Biochemist: The target is a MerR family transcriptional regulator from Acidimicrobiia: MDVLTIGELAREAGVNVETVRYYERRGLIEEPPRSASGYRQYSADDLWRLRFIGRAKQLGFTLREITEIFGSEYRRSPTTILEAARSKLASVEARQQDLVTLRKRLERLVQLCEEGDPGACAALDVVS

The starting antibody Fv, numbered sequentially along each chain, is: VH: EVQLVESGGGLVRPGRSLRLSCTVSGFTLSNNDMSWVRQAPGKGLEWISFIDNKRDRETKEYAASVKGRFTISRDDSKNIAYLQMNSLKTEDTAVYYCTREEEVKRPPINSFYLDVWGQGTTVTVSS VL: DIQMTQSPSSLSASVGDRVTITCRTSQDIGDKLAWYQQKPGKAPKLLIFDADTLHTGVPSRFSGSGSGTVFTLTISSLQPEDFAAYYCQQDEDPLLTFGQGTRLEIK

Co-folded model of the target and the binder:
């Protein structure tokens, strides 16, 4: 693949130019070499990295996690990706369980206040 | 002494334009990224625009609330940043701050925070 | 966009009190959170970045903690100059967002 301008890179990756600059500022993609006329020259590897970052963000990974686990290294193995995905999934499941618990308590409170004991309703007597 | 001084605020009617200036002293604008943040009366802070320091291919960002109407720019030789505000609406009424983004090198991911703020300039958009 | 929700929206406290302000985010932002202080009629001032790192010149009574989606700002012994509005701000996504603010009032 030939050298890409920042505009071509952004278009090919489906992001705006500001997103490319942001990831460069943050260190997720390296500052590219410049042409004799001074404009940035991005590579196919930069395009792949930018697409990878986009997909990882959609899965809820932070920028730090992306660099630590899913960086641009070609050594990313299915096993390494699986372990990172399992860790993220466990974190998401823990937050989901907290929300399920909260939902059940609020459902009981609604029931208690609509049909139950006024004193227990006023005391929020559904926490256990 | 590091300072940012905003100017150009005032009272304007809806649909009109204003240009804000941010004069920098105590550091070199050309080496720094800049943002504009606004605060409507009695409300919280809203980031609205960013410009980096890369002279060849300046990157500019805008909040959705102002995109297409506002244009950020810089004149590094004068140490002045600008915010051109077109098609002003009553909801653009606010104090406008210019701010400096500070880069903190933190492997693997650098951090950026708004470490220097001007005192703000007030824009009132009213019939 | 990453939504930032602060609690409480306001609180009253006395000089010498320990106060805690919470910022919750709609997405995991790692440790990319800053805290700002704003006194009435003044510009905001950076207090803490990267969740727990004090900015230069900030008194040690201020501290920050948290990661992921829940963050706290703590003032260990409230001083008269600390009565102000406090804002959290994320730096994980390109579009910076602030919390709605917390007013800390005397009494």

Structural biologist: All structures and binding effects here are computed estimates that only experiments could confirm.

Biochemist: What happens with VH arginine 57 to tryptophan, VH phenylalanine 112 to tyrosine and VL isoleucine 29 to histidine?

Structural biologist: On the target, these residues originally touch Tyr39, the Arg25–Arg26 pair and, faintly, Thr62, respectively. The variant is predicted to be very harmful. No reliable pose emerges, so the contacts cannot explain why.

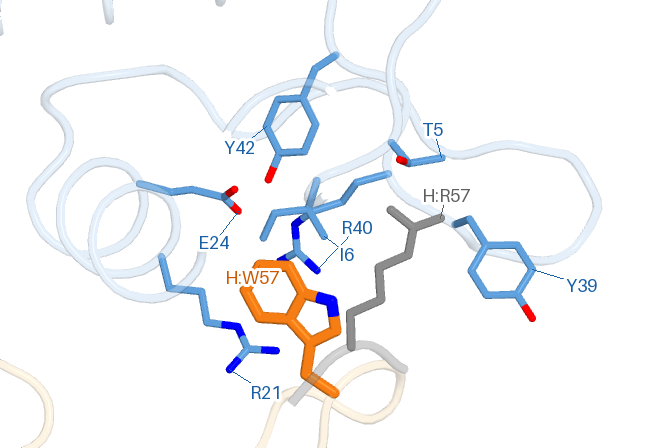
VH arginine 57 to tryptophan near target Arg21, Tyr39 and Arg40, with the old side chain gray, the new one orange and target residues blue. The close-ups each come from a single predicted structure, whose polar contacts are dashed; a bond that most other predictions lack is treated as absent in the text.

Biochemist: And VH arginine 57 to glutamate, VH threonine 59 to isoleucine and VL aspartate 28 to leucine?

Structural biologist: VH Arg57 rests on target Tyr39, and VH Thr59 on Arg21. VL Asp28 lies against target Thr62, near Glu65, and forms a salt bridge with Lys88. Predicted affinity decreases. The pose is uncertain, but losing that bridge may contribute.

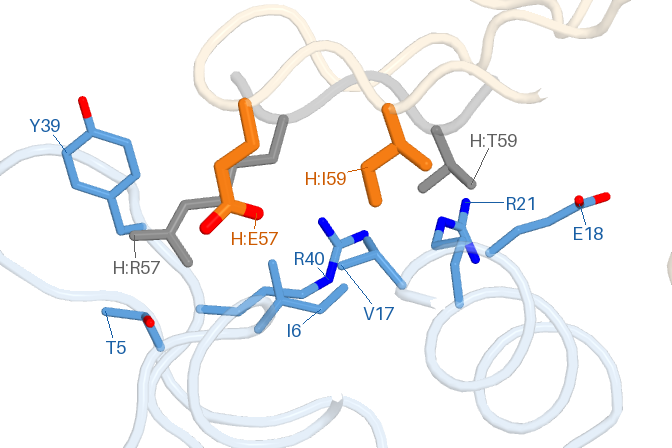
VH arginine 57 to glutamate and threonine 59 to isoleucine, near target Arg21 and Tyr39.

Biochemist: What about VL aspartate 91 to glutamate and glutamate 92 to leucine?

Structural biologist: Both backbones hydrogen-bond to target Tyr22. VL Asp91 also engages Arg26 through backbone and charge, while VL Glu92 pairs with Lys57, sits against Thr62 and Leu63, and hydrogen-bonds to Leu63's backbone. The result is a large predicted loss, without a dependable pose. Leucine cannot replace glutamate's polar bonds, which may be part of the cost.

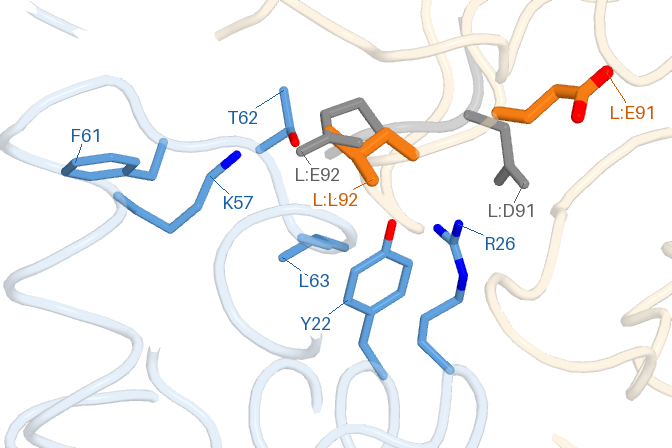
VL aspartate 91 to glutamate and glutamate 92 to leucine, overlaid on the earlier pose near target Tyr22, Arg26 and Lys57.

Biochemist: How does VH isoleucine 109 to leucine fare with VL isoleucine 29 to tyrosine?

Structural biologist: VH Ile109, in CDR-H3, nestles among target Arg26, Leu28, Leu63 and Thr67, while VL Ile29 grazes Thr62. The pair is predicted to be harmful. The complex is too uncertain to show which mutation is responsible.

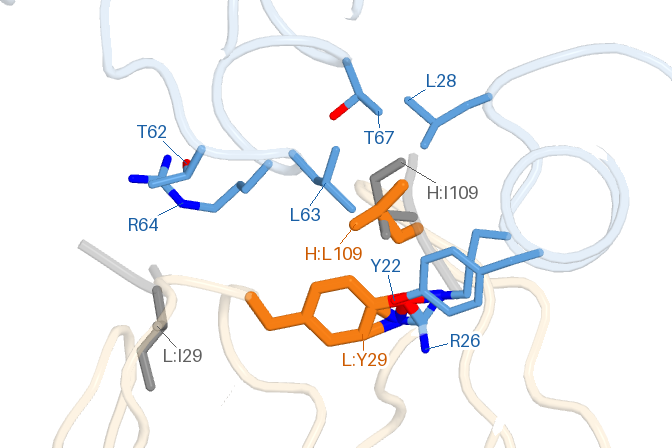
VH isoleucine 109 to leucine and VL isoleucine 29 to tyrosine, near target Arg26, Thr62 and Leu63.

Biochemist: Take VH glutamate 101 to isoleucine with VL lysine 32 to proline.

Structural biologist: VH Glu101 forms a salt bridge with target Arg25, and VL Lys32 sits near the similarly charged Arg26. This gives a predicted loss and no trustworthy pose. Removing the bridge, or constraining CDR-L1 with proline, could outweigh any relief from repulsion.

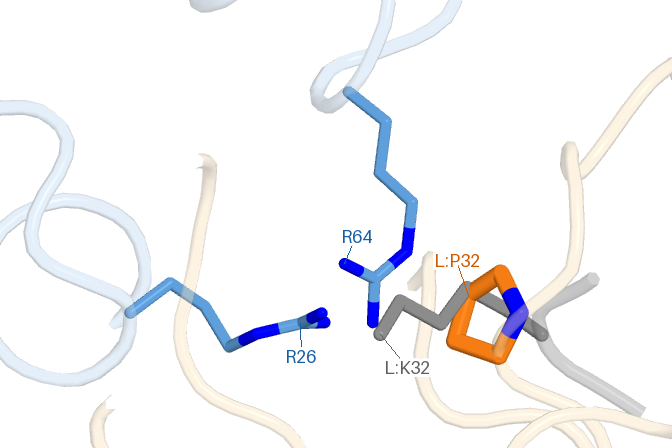
VL lysine 32 to proline, beside target Arg26 and Arg64.

Biochemist: What comes of VH threonine 59 to aspartate and phenylalanine 112 to glutamate?

Structural biologist: VH Thr59 leans on target Arg21, and VH Phe112 on Arg25 and Arg26. Predicted affinity increases, making this the running best. VH Asp59 now pairs with Arg21, which also bonds to the VH Glu58 backbone. VH Glu112 and Glu61 take over the Arg25 salt bridges from VH Asp33 and Glu101. Acidic side chains plausibly suit this arginine-rich helix.

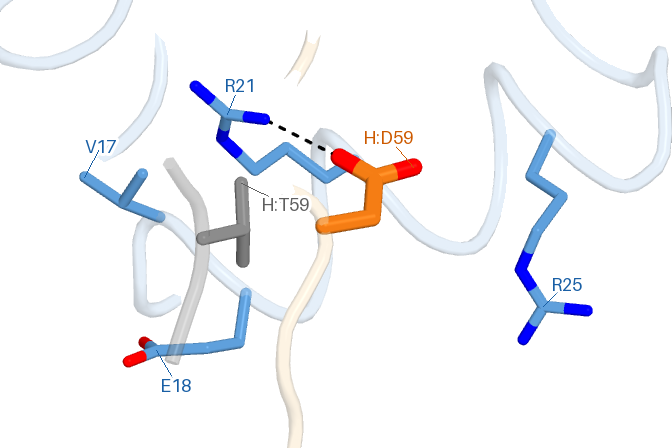
VH threonine 59 to aspartate, near target Arg21 and Arg25.

Biochemist: From there, what about VH aspartate 59 to threonine and isoleucine 109 to leucine?

Structural biologist: VH Asp59 has its bridge to target Arg21, and VH Ile109 now touches Leu63 and Thr67. This is a predicted gain, and both mutations carry forward. VH Leu109 reaches Arg26 and Arg64 too, perhaps fitting better. VH Thr59 meets Val17 and Arg21, and VH Asp52 and Asp33 regain bridges to Arg21 and Arg25, while VH Glu61 loses its own. The earlier loss involving leucine may therefore reflect the accompanying tyrosine or the different background.

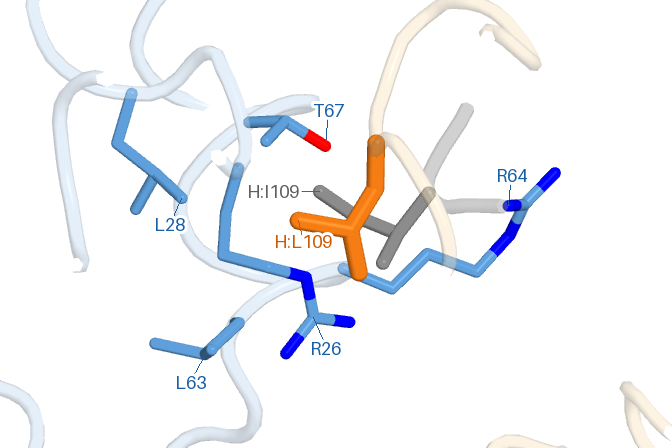
VH isoleucine 109 to leucine, among target Arg26, Leu63, Arg64 and Thr67.

Biochemist: And VH arginine 55 to alanine with VL aspartate 91 to serine?

Structural biologist: VH Arg55 only brushes target Arg34, while VL Asp91 holds Arg26 by a salt bridge and a backbone hydrogen bond. Predicted affinity decreases sharply. VH Ala55 has no lasting contact. VL Ser91 makes backbone bonds to Tyr22 and Arg26 but lacks the charge, a likely cost, though it is not isolated.

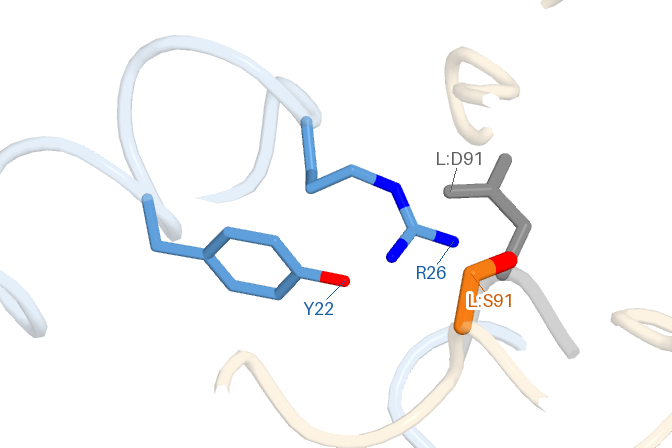
VL aspartate 91 to serine, beside target Tyr22 and Arg26.

Biochemist: How about VH phenylalanine 50 to leucine, VH leucine 109 to valine and VL aspartate 91 to asparagine?

Structural biologist: VH Phe50 lies against target Glu18 and Arg25, VH Leu109 spans Arg26, Leu63, Arg64 and Thr67, and VL Asp91 pairs with Arg26. The combination is predicted to be harmful. VH Leu50 loses steady contact, VH Val109 misses Thr67, and VL Asn91 hydrogen-bonds to Arg26 without a salt bridge. Reduced packing and lost charge could both matter.

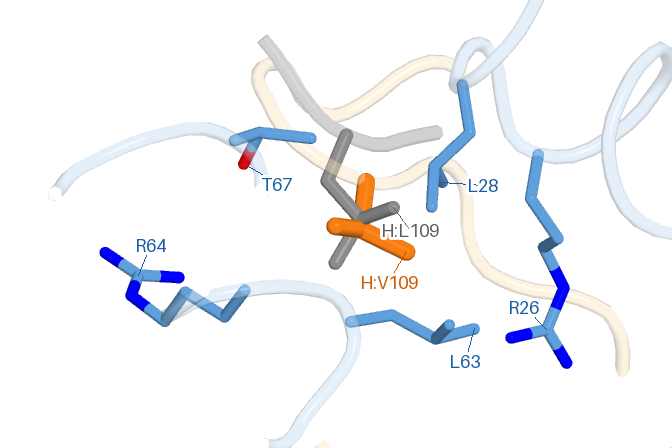
VH leucine 109 to valine, near target Leu63, Arg64 and Thr67.

Biochemist: What follows from VH aspartate 52 to glutamate, VH glutamate 103 to valine and VL lysine 32 to serine?

Structural biologist: VH Asp52 pairs with target Arg21, VH Glu103 skims Arg25, and VL Lys32 still faces Arg26. Together they are predicted to be helpful and become the running best. The longer VH Glu52 bridges both Arg21 and Arg25, though VH Asp33 releases Arg25. VL Ser32 trades repulsion for a hydrogen bond to Arg26, and VH Val103 stays peripheral. Better charge matching is the likely reason.

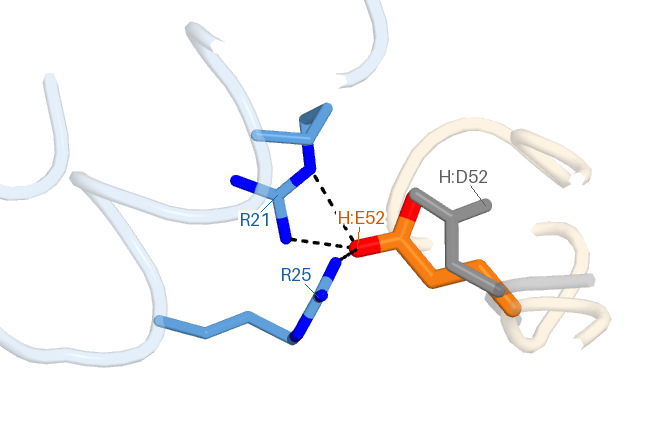
VH aspartate 52 to glutamate, beside target Arg21 and Arg25.

Biochemist: What of VH arginine 57 to phenylalanine and threonine 59 to glutamate?

Structural biologist: VH Arg57 now scarcely meets target Arg40, and VH Thr59 rests on Glu18 and Arg21. Predicted affinity is essentially unchanged, so the running best stays. VH Phe57 settles against Gly38 and Tyr39. VH Glu59 adds Val17 but brings its charge near Glu18, possibly offsetting the extra packing.

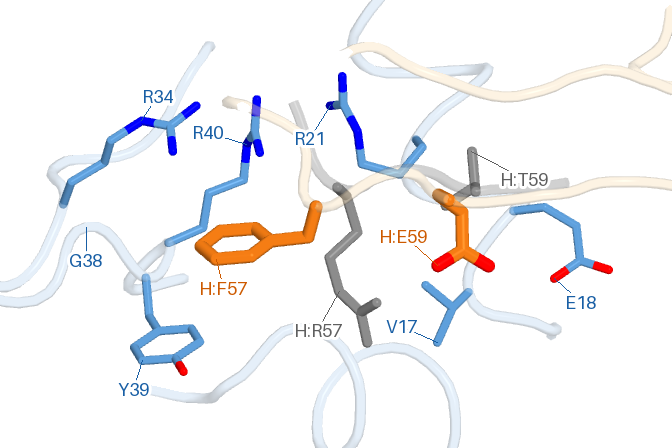
VH arginine 57 to phenylalanine and threonine 59 to glutamate, near target Glu18, Arg21 and Tyr39.

Biochemist: Consider VH asparagine 110 to alanine, with VL glutamate 92 and aspartate 93 each to tryptophan.

Structural biologist: VH Asn110 hydrogen-bonds with target Arg25 and Arg26, largely through their backbones. VL Glu92 engages Lys57, Thr62 and Leu63, and the VL Asp93 backbone bonds to Tyr22. The predicted loss is large. No convincing pose remains, but lost polar bonds and crowding by the tryptophans are plausible causes.

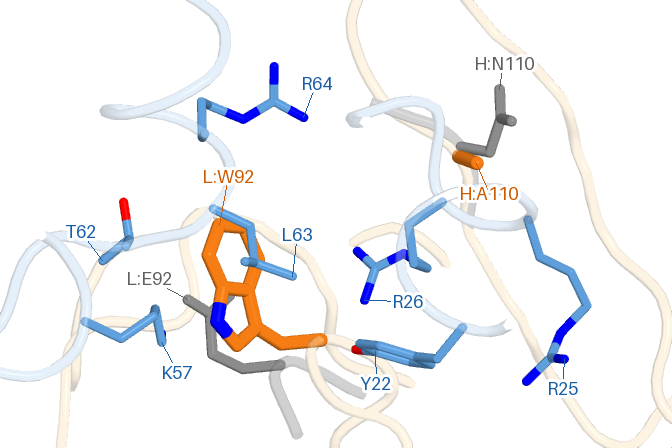
VL glutamate 92 to tryptophan and VH asparagine 110 to alanine, overlaid on the earlier pose near target Arg25, Arg26 and Lys57.

Biochemist: And VH arginine 57 to glycine with VL proline 94 to methionine?

Structural biologist: VH Arg57 is marginal at target Arg40, and VL Pro94 sits on Tyr22. These are predicted to be harmless but offer no gain, and are not kept. VH Gly57 makes no stable contact. VL Met94 also reaches Glu18 and Thr19, while VL Asp93 loses its Tyr22 bond, perhaps an even trade.

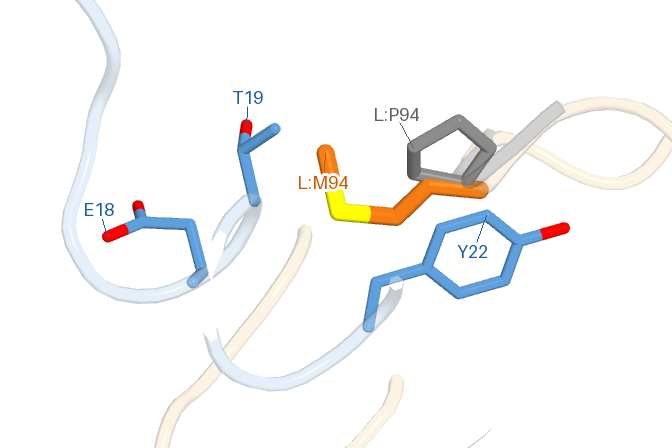
VL proline 94 to methionine, near target Glu18, Thr19 and Tyr22.

Biochemist: What about VH glutamate 52 to isoleucine, aspartate 56 to glycine and leucine 109 to tyrosine?

Structural biologist: VH Glu52 bridges target Arg21 and Arg25, VH Asp56 bridges Arg21, Arg34 and Arg40, and VH Leu109 occupies the patch around Leu63. This is predicted to be very harmful, and the pose is unresolved. Stripping CDR-H2 of these acids probably hurts, and tyrosine may be too bulky.

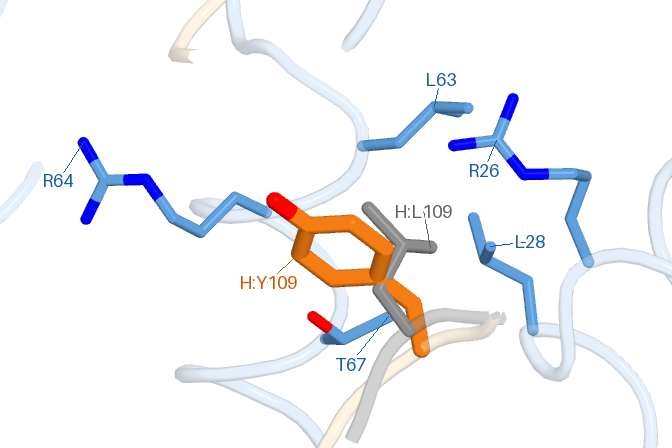
VH leucine 109 to tyrosine, among target Arg26, Leu63, Arg64 and Thr67.

Biochemist: Which design is best overall?

Structural biologist: The one carrying VH Glu52, Val103, Leu109 and Glu112 with VL Ser32. Its predicted affinity is far above the start's, with moderate confidence in the interface. Its sequence is: VH: EVQLVESGGGLVRPGRSLRLSCTVSGFTLSNNDMSWVRQAPGKGLEWISFIENKRDRETKEYAASVKGRFTISRDDSKNIAYLQMNSLKTEDTAVYYCTREEVVKRPPLNSEYLDVWGQGTTVTVSS VL: DIQMTQSPSSLSASVGDRVTITCRTSQDIGDSLAWYQQKPGKAPKLLIFDADTLHTGVPSRFSGSGSGTVFTLTISSLQPEDFAAYYCQQDEDPLLTFGQGTRLEIK

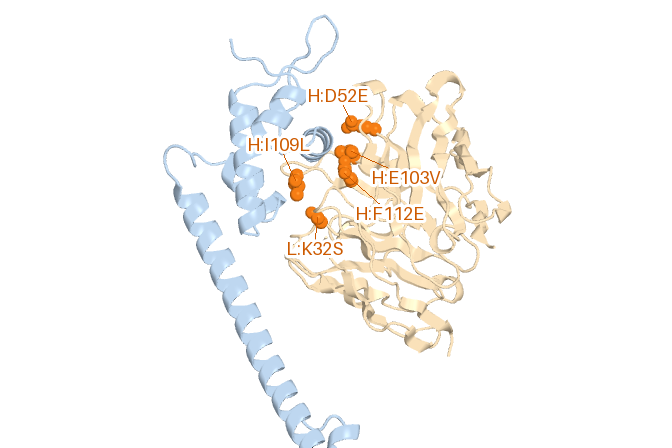
The final complex, with the target pale blue, the binder pale orange and side chains that differ from the start as orange spheres.

Biochemist: So what does this target want from a binder?

Structural biologist: The predictions favor acids facing its basic residues: VH Glu52, Asp56 and Glu112 for Arg21, Arg25, Arg34 and Arg40, and VL Asp28, Asp31 and Glu92 for Lys88, Arg64 and Lys57. Around target Arg26 they favor polar partners, namely VH Asn110, VL Ser32 and VL Asp91, although that aspartate's salt bridge is absent from the final model. For packing, they favor VH Phe50 on Arg25 and a medium-sized aliphatic residue, VH Leu109, by Leu63. VH 57 and VL 94 tolerate some change.

Since the mutations come in groups, individual roles remain inferences. Still, the predictions argue against removing the central acids, placing positive charge beside target Arg26, or putting bulky aromatics at VH 109 or VL 29, 92 and 93.